Side-chain choices in a minibinder against an actinomycete antitoxin domain

A protein surface that mixes nonpolar side chains with hydroxyls, amides and charges of both signs is awkward to bind. A partner has to cover the greasy parts while leaving each polar group either water or something to pair with. Here that surface is formed by helices and loops of an antitoxin Xre/MbcA/ParS-like toxin-binding domain-containing protein from Actinomycetota, and the partner is a 71-residue minibinder.

Target sequence: MSSTQLLWAEAHRVTIRLNVHEIVSQLNTHLGATLVATLAGVNDRKLPYRWAKPDGPIPGDAAMQRLQTAHRIWHVLSANEPDQVVRAWFIGANPLLDETPPVMALREGDLRGTAKAAESFIDGTWHG

Starting binder: GKEEAEKIVKDLKKEFEKTDPNSMEELVNIIKKFVKAIVKLEKQGDEALNVPIEQLKGLMQEAVEKLFSLN

This is the structural model for those sequences.
């Protein structure tokens, strides 16, 4: 199994062990609540803080899938990149997403395309 | 062509200038318009449009930076 495959397998295992409150808490800390609200498909910057509370509301199914995907991507990218670079990746125009920023692609529900774009960033940046 | 692309840049820049920099919804909407315009021009495959395309990308990044400064 390649080192990249191991990173994705680890990210999957970490994400499935966490409840949604823990996932959102980590995403808020490392990406910021506005980015989290945007990728989740909501317009309320305060909602990610409410989701992060252990007794807080549960996101709907679509938001949950986007949050889980974002958490796996953050986990994989953060293996070798500081948070500033990971945040820049989420917000920058991405040619593999038709110049859509990954945060906006997740908001639109393109979970597979966004994860594929992250894999290509790893291949182009970490493996040359 | 190029004259149409320059008009698109000018019109979207004016719209962005009127966008409330504290409104998440308005910033998301203008970002979507920038993406749509970039894709439209890139599909034409015309290198004469590279400057307008780069101008749109720059404006989109300004809008994105404003959106994520709202924290």
């Amino acid at each position: 199994m390649s080192s990249t495959q191991l990173l994705w397998a680890e990210a999957h295992r970490v994400t499935i062990r966490l409840n949604v409150h823990e996932i959102v808490s980590q995403l808020n800390t490392h990406l910021g609540a506005t980015l989290v609200a945007t990728l989740a498909g909501v317009n309320d910057r305060k909602l990610p803080y409410r989701w992060a509370k252990p007794d807080g509301p549960i996101p709907g199914d679509a938001a949950m899938q986007r949050l889980q995907t974002a958490h796996r991507i953050w986990h994989v990218l953060s293996a070798n990149e500081p948070d500033q670079v990971v945040r820049a990746w989420f917000i920058g125009a991405n040619p593999l997403l038709d110049e859509t920023p990954p945060v906006m692609a997740l908001r639109e529900g393109d979970l597979r395309g966004t994860a594929k774009a992250a894999e290509s960033f790893i291949d182009g940046t970490w493996h040359g | 062509g190029k004259e149409e692309a320059e008009k698109i840049v000018k019109d979207l820049k004016k719209e962005f200038e009127k966008t409330d920099p504290n409104s998440m919804e308005e910033l998301v909407n203008i970002i979507k318009k920038f993406v749509k315009a970039i894709v439209k021009l890139e599909k034409q495959g015309d290198e004469a449009l590279n400057v307008p395309i780069e101008q749109l990308k720059g404006l989109m990044q300004e809008a994105v930076e404003k959106l994520f400064s709202l924290n």

All structures and effects on binding here are computed, so they are plausible estimates and not measurements. The binder meets the target with its second and third helices. Each variant adds one mutation to the incumbent, the best design so far, and is compared with it.

The first variant, V64M in the binder's third helix, ranks higher than the start. Valine touches the target's Ile91, and methionine keeps that contact while reaching Pro101 as well. The longer, flexible side chain probably fills this nonpolar space more completely. Met64 is carried forward.

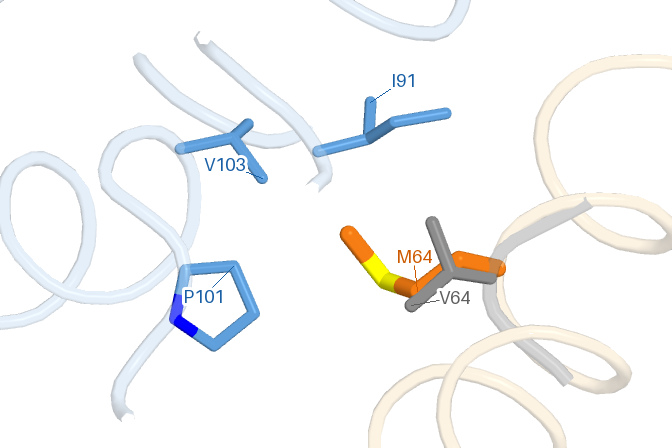
V64M beside target Ile91, Pro101 and Val103, with the old side chain gray, the new one orange and target residues blue. Dashes in these pictures mark polar contacts in a single prediction; only those that persist from model to model count as bonds in the text.

With M24R, in the second helix, predicted binding is far weaker. The binder's Met24 lies against the target's Ala37, Thr38, Asn43 and Arg45. The arginine variant cannot be placed reliably, so it offers no new contacts to interpret. A bulky positive group may be unwelcome so close to Arg45.

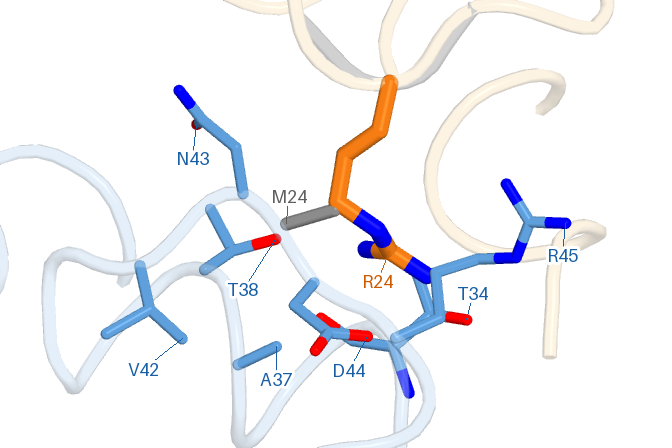
M24R laid onto the incumbent's pose, near target Thr34, Ala37, Thr38 and Val42 to Arg45.

M24P also ranks far lower, and its binding arrangement is likewise uncertain. Proline lacks methionine's reach and cannot donate a backbone hydrogen bond, so it could both vacate the site and disturb the helix. Met24 stays.

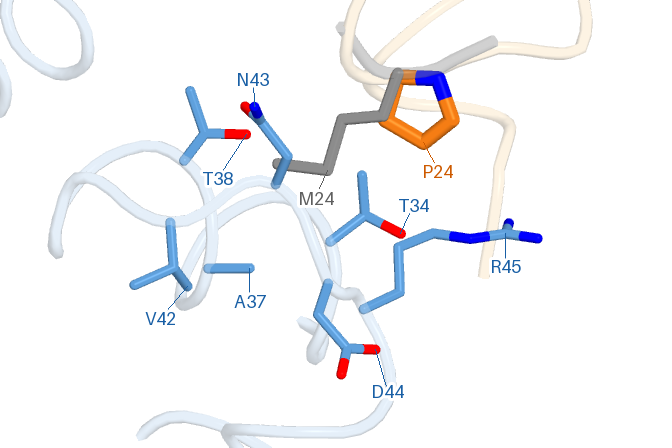
M24P with target Thr34, Ala37, Thr38 and Val42 to Arg45.

Further along the second helix, V35I leaves predicted binding about the same. Valine rests on the target's Thr100, and isoleucine extends to Pro101 and Met104 too. There seems to be room for the extra carbon, but a longer list of contacts need not mean a better design. The incumbent keeps Val35.

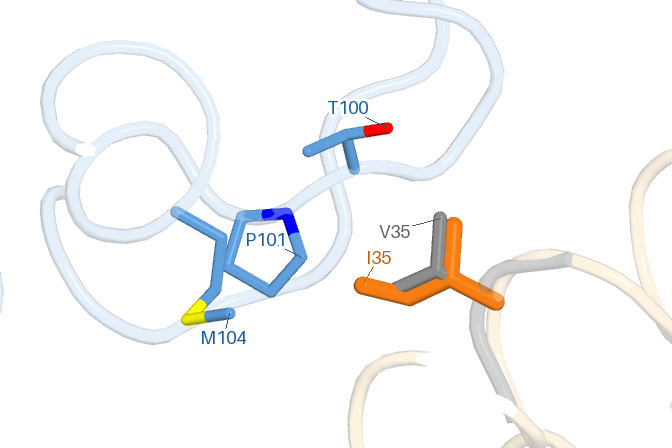
V35I beside target Thr100, Pro101 and Met104.

M60W, in the third helix, is expected to reduce affinity. Methionine contacts the target's Pro101, while tryptophan also covers Gly92 and Ala93. Elsewhere, however, the binder's Lys32 loses its packing against target Met104, and its Ile38 and Lys57 lose theirs against target Glu99. The large, rigid ring may gain its local contacts at the cost of how both helices sit.

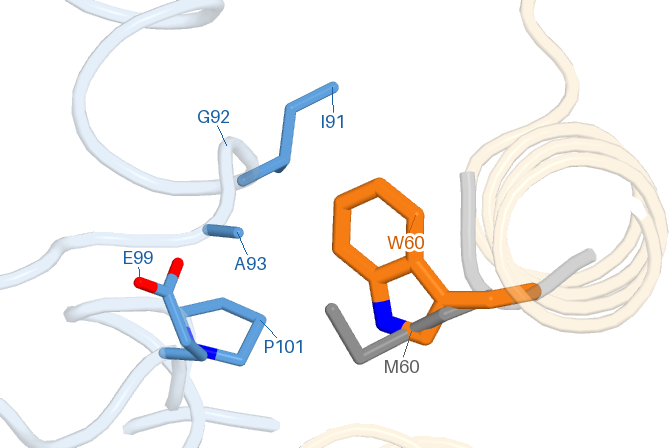
M60W among target Ile91, Gly92, Ala93, Glu99 and Pro101.

The E25T variant ranks level with the incumbent. Glutamate at this second-helix position leans on the target's Asn43, which the shorter threonine only grazes. Neither that contact nor the negative charge appears to matter much, and the mutation is not kept.

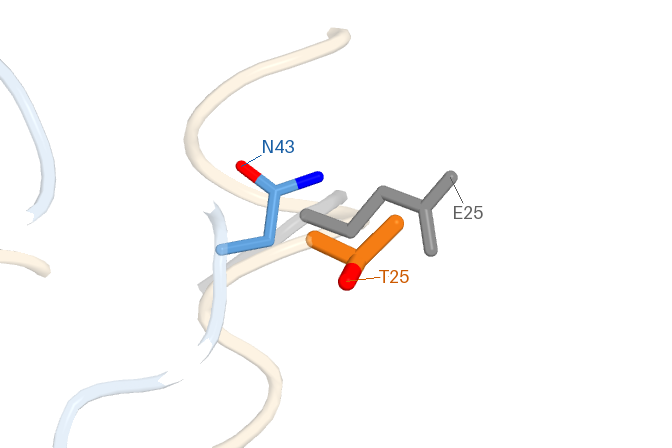
E25T next to target Asn43.

K57Y gives what is expected to be a weaker binder. From the third helix, Lys57 lies along the target's Glu99 and forms a salt bridge with it, a close pairing of opposite charges. Tyrosine makes only glancing contact with target Ala93 and Glu99. The likely cost is giving up the charge pair with little packing in return.

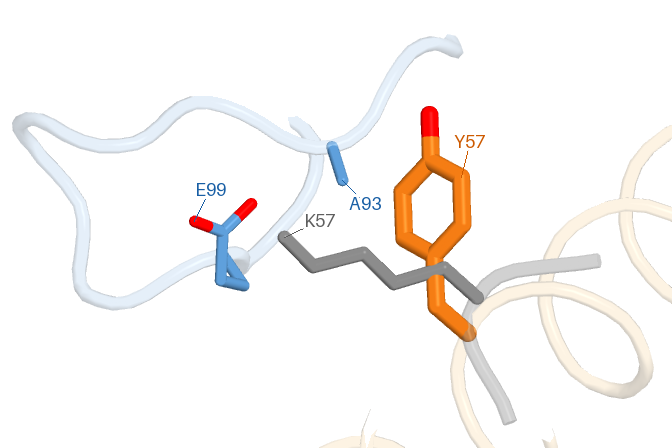
K57Y with target Ala93 and Glu99.

M60F ranks lower than the incumbent. Phenylalanine retains methionine's contact with target Pro101 and adds Ala93, but the salt bridge from binder Lys57 to target Glu99 disappears. Both aromatic replacements thus disturb Lys57, which suggests that position 60 needs a side chain able to bend to the available space. Met60 remains.

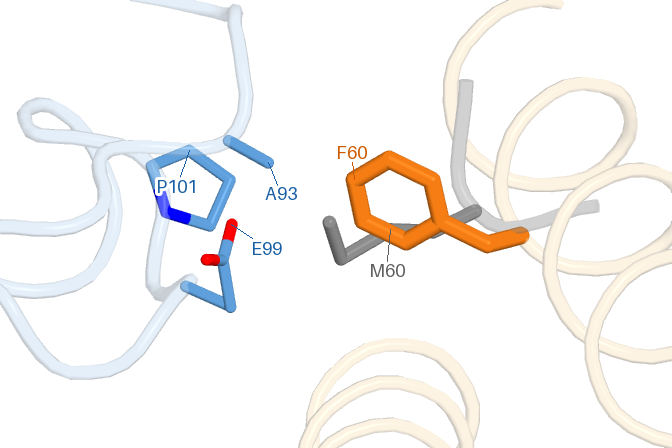
M60F near target Ala93, Glu99 and Pro101.

V39R, in the second helix, is expected to enhance affinity. Valine simply touches the target's Asp98. Arginine does so too, while donating a hydrogen bond to Thr100 and forming a salt bridge with Glu108. Its length and positive tip seem well matched to this acidic region. Meanwhile the binder's Met64 trades target Ile91 for Val103 and Met104. Arg39 joins Met64 in the incumbent.

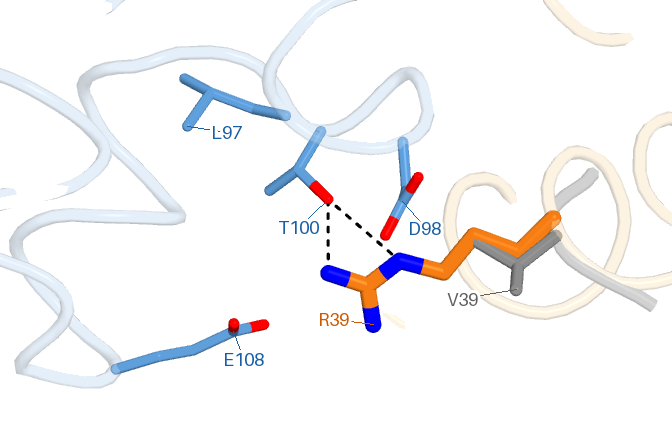
V39R among target Leu97, Asp98, Thr100 and Glu108.

Predicted binding with K32E, a charge reversal on the same helix, is stronger. Lysine holds a positive charge near the target's Arg107, whereas glutamate forms a salt bridge there, and both rest against target Met104. Turning repulsion into attraction is the probable benefit. It apparently outweighs the contacts lost between binder Met60 and target Ala93, and between binder Met64 and target Val103. Glu32 is carried forward.

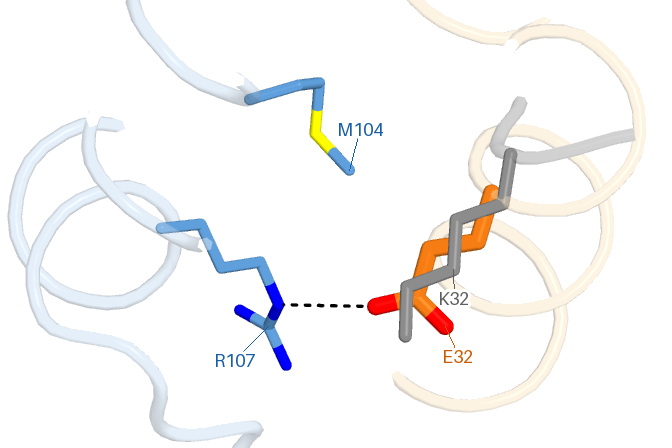
K32E beside target Met104 and Arg107.

L70V, near the end of the third helix, makes no appreciable difference to the ranking. Leucine lies against the target's Arg45, and valine scarcely reaches it, so this contact probably contributes little. Leu70 is retained.

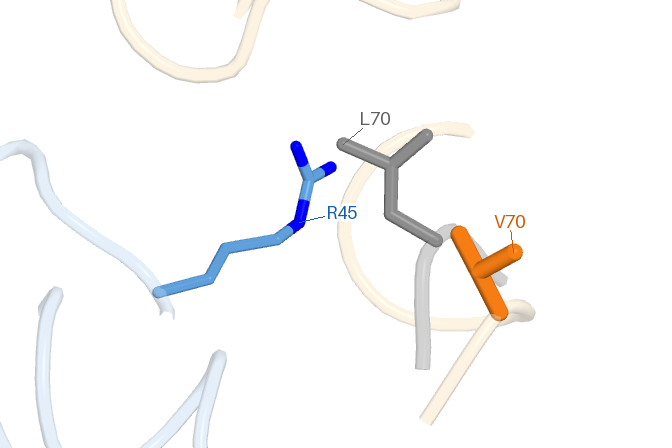
L70V next to target Arg45.

The R39I variant is expected to be a weaker binder. Isoleucine touches target Asp98, much as the original valine does, but cannot make arginine's hydrogen bond to Thr100 or its salt bridge to Glu108. With both branched nonpolar residues ranking below arginine, these polar interactions look like the source of its advantage. Arg39 stays.

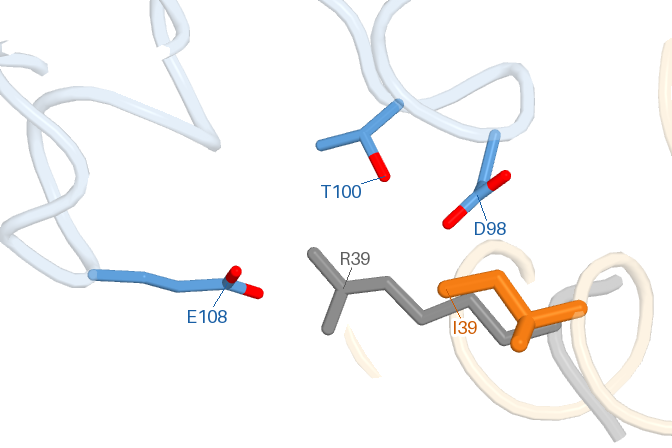
R39I with target Asp98, Thr100 and Glu108.

With L70F, predicted binding is essentially unchanged. Phenylalanine gives up leucine's contact with target Arg45 and finds no consistent partner. Since valine, leucine and phenylalanine fare alike, position 70 appears peripheral, and the incumbent stands.

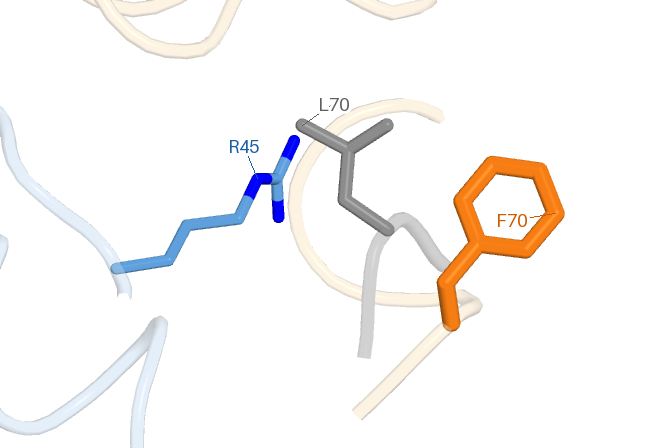
L70F and target Arg45.

M24P, now made in the incumbent that carries Glu32 and Arg39, ranks far lower. This time there is a structure to read. Where methionine meets target Ala37, Thr38, Asn43 and Arg45, proline only brushes Asn43. The binder's Met60 regains target Ala93, but neither this nor the improved charge pairing seems to make up for the vacated site.

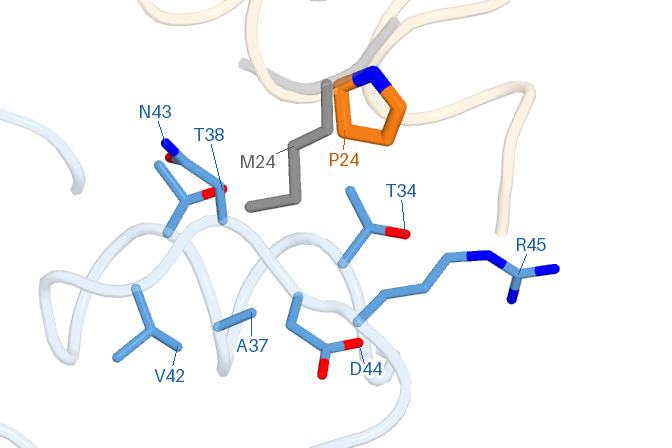
M24P in the newer incumbent, with target Thr34, Ala37, Thr38 and Val42 to Arg45.

M24Q ranks about the same as the incumbent. Glutamine keeps contact with target Asn43 and Arg45, exchanges Ala37 for Thr34, and hydrogen-bonds to Thr38 and the backbone of Val42. On the third helix, binder Met60, Met64 and Leu67 pick up target Ala93, Val103 and Leu35 respectively, while binder Phe68 loses target Thr34, Thr38 and Ile91. These gains and losses may cancel. Set beside arginine and proline, the result suggests that position 24 needs a flexible, uncharged side chain of roughly methionine's length, which can be polar. Met24 is kept.

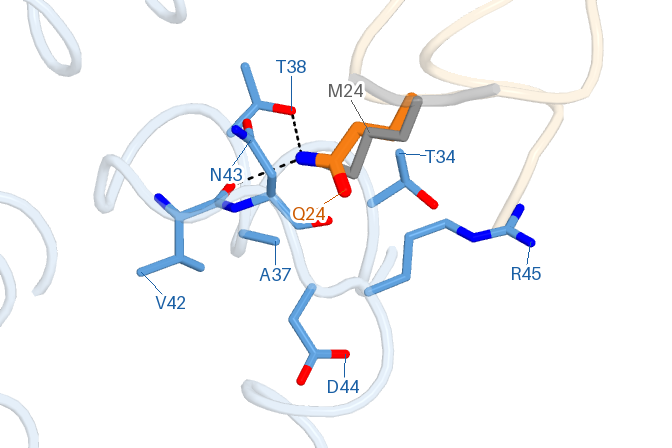
M24Q among target Thr34, Ala37, Thr38 and Val42 to Arg45.

F68A, in the third helix, is expected to give a stronger binder. Phenylalanine contacts the target's Thr34, Leu35, Thr38, Ile91 and Val103, and alanine retains only Leu35, so the local contacts do not explain the result. Elsewhere, binder Met24 gains target Thr34, Met60 gains Ala93, and Met64 gains Val103. One reading is that the ring crowds the interface and its removal lets the methionines settle. Ala68 is adopted.

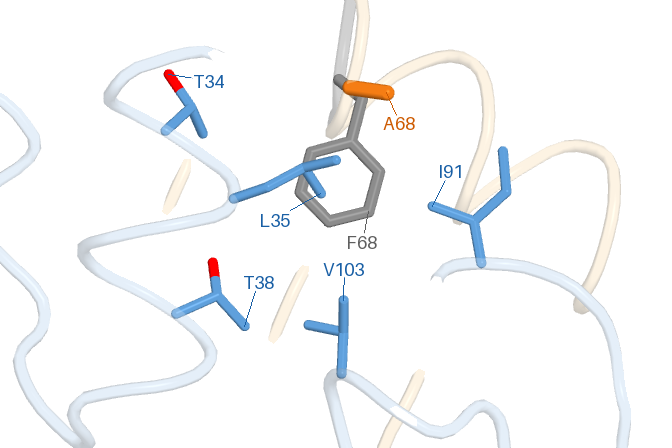
F68A with target Thr34, Leu35, Thr38, Ile91 and Val103.

The best design overall combines K32E, V39R, V64M and F68A. It ranks far higher than the start, and its interface is predicted with confidence.

Final binder: GKEEAEKIVKDLKKEFEKTDPNSMEELVNIIEKFVKAIRKLEKQGDEALNVPIEQLKGLMQEAMEKLASLN

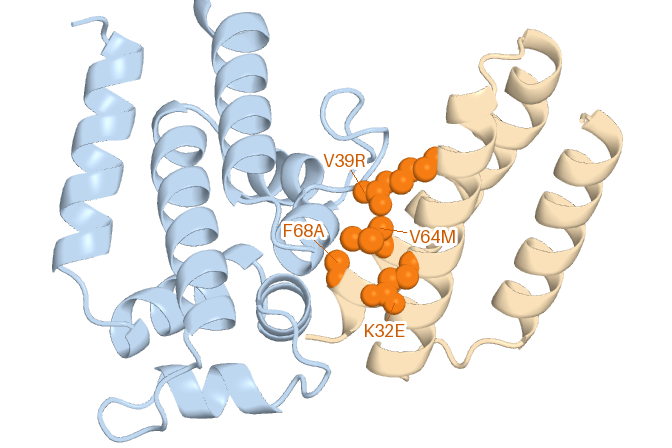
The final complex, with the target pale blue, the binder pale orange and the side chains changed by K32E, V39R, V64M and F68A as orange spheres.

For packing against this target, the predictions favor adaptable side chains over aromatic bulk. The binder's Met64 spans target Ile91, Pro101, Val103 and Met104, its Met60 covers Ala93 and Pro101, and a small residue at 68 suffices against Leu35. Binder position 24 does best with methionine or glutamine reaching target Thr38 and the loop around Asn43. The mutations tried at binder positions 25, 35 and 70 make little difference.

Around that packing, the predictions favor complementary charges: binder Glu32 for target Arg107, Arg39 for target Glu108 with a hydrogen bond to Thr100, and Lys57 for target Glu99. They disfavor lysine at 32, the uncharged residues tried at 39 and 57, aromatic rings at 60, phenylalanine at 68 and, most strongly, arginine or proline at 24.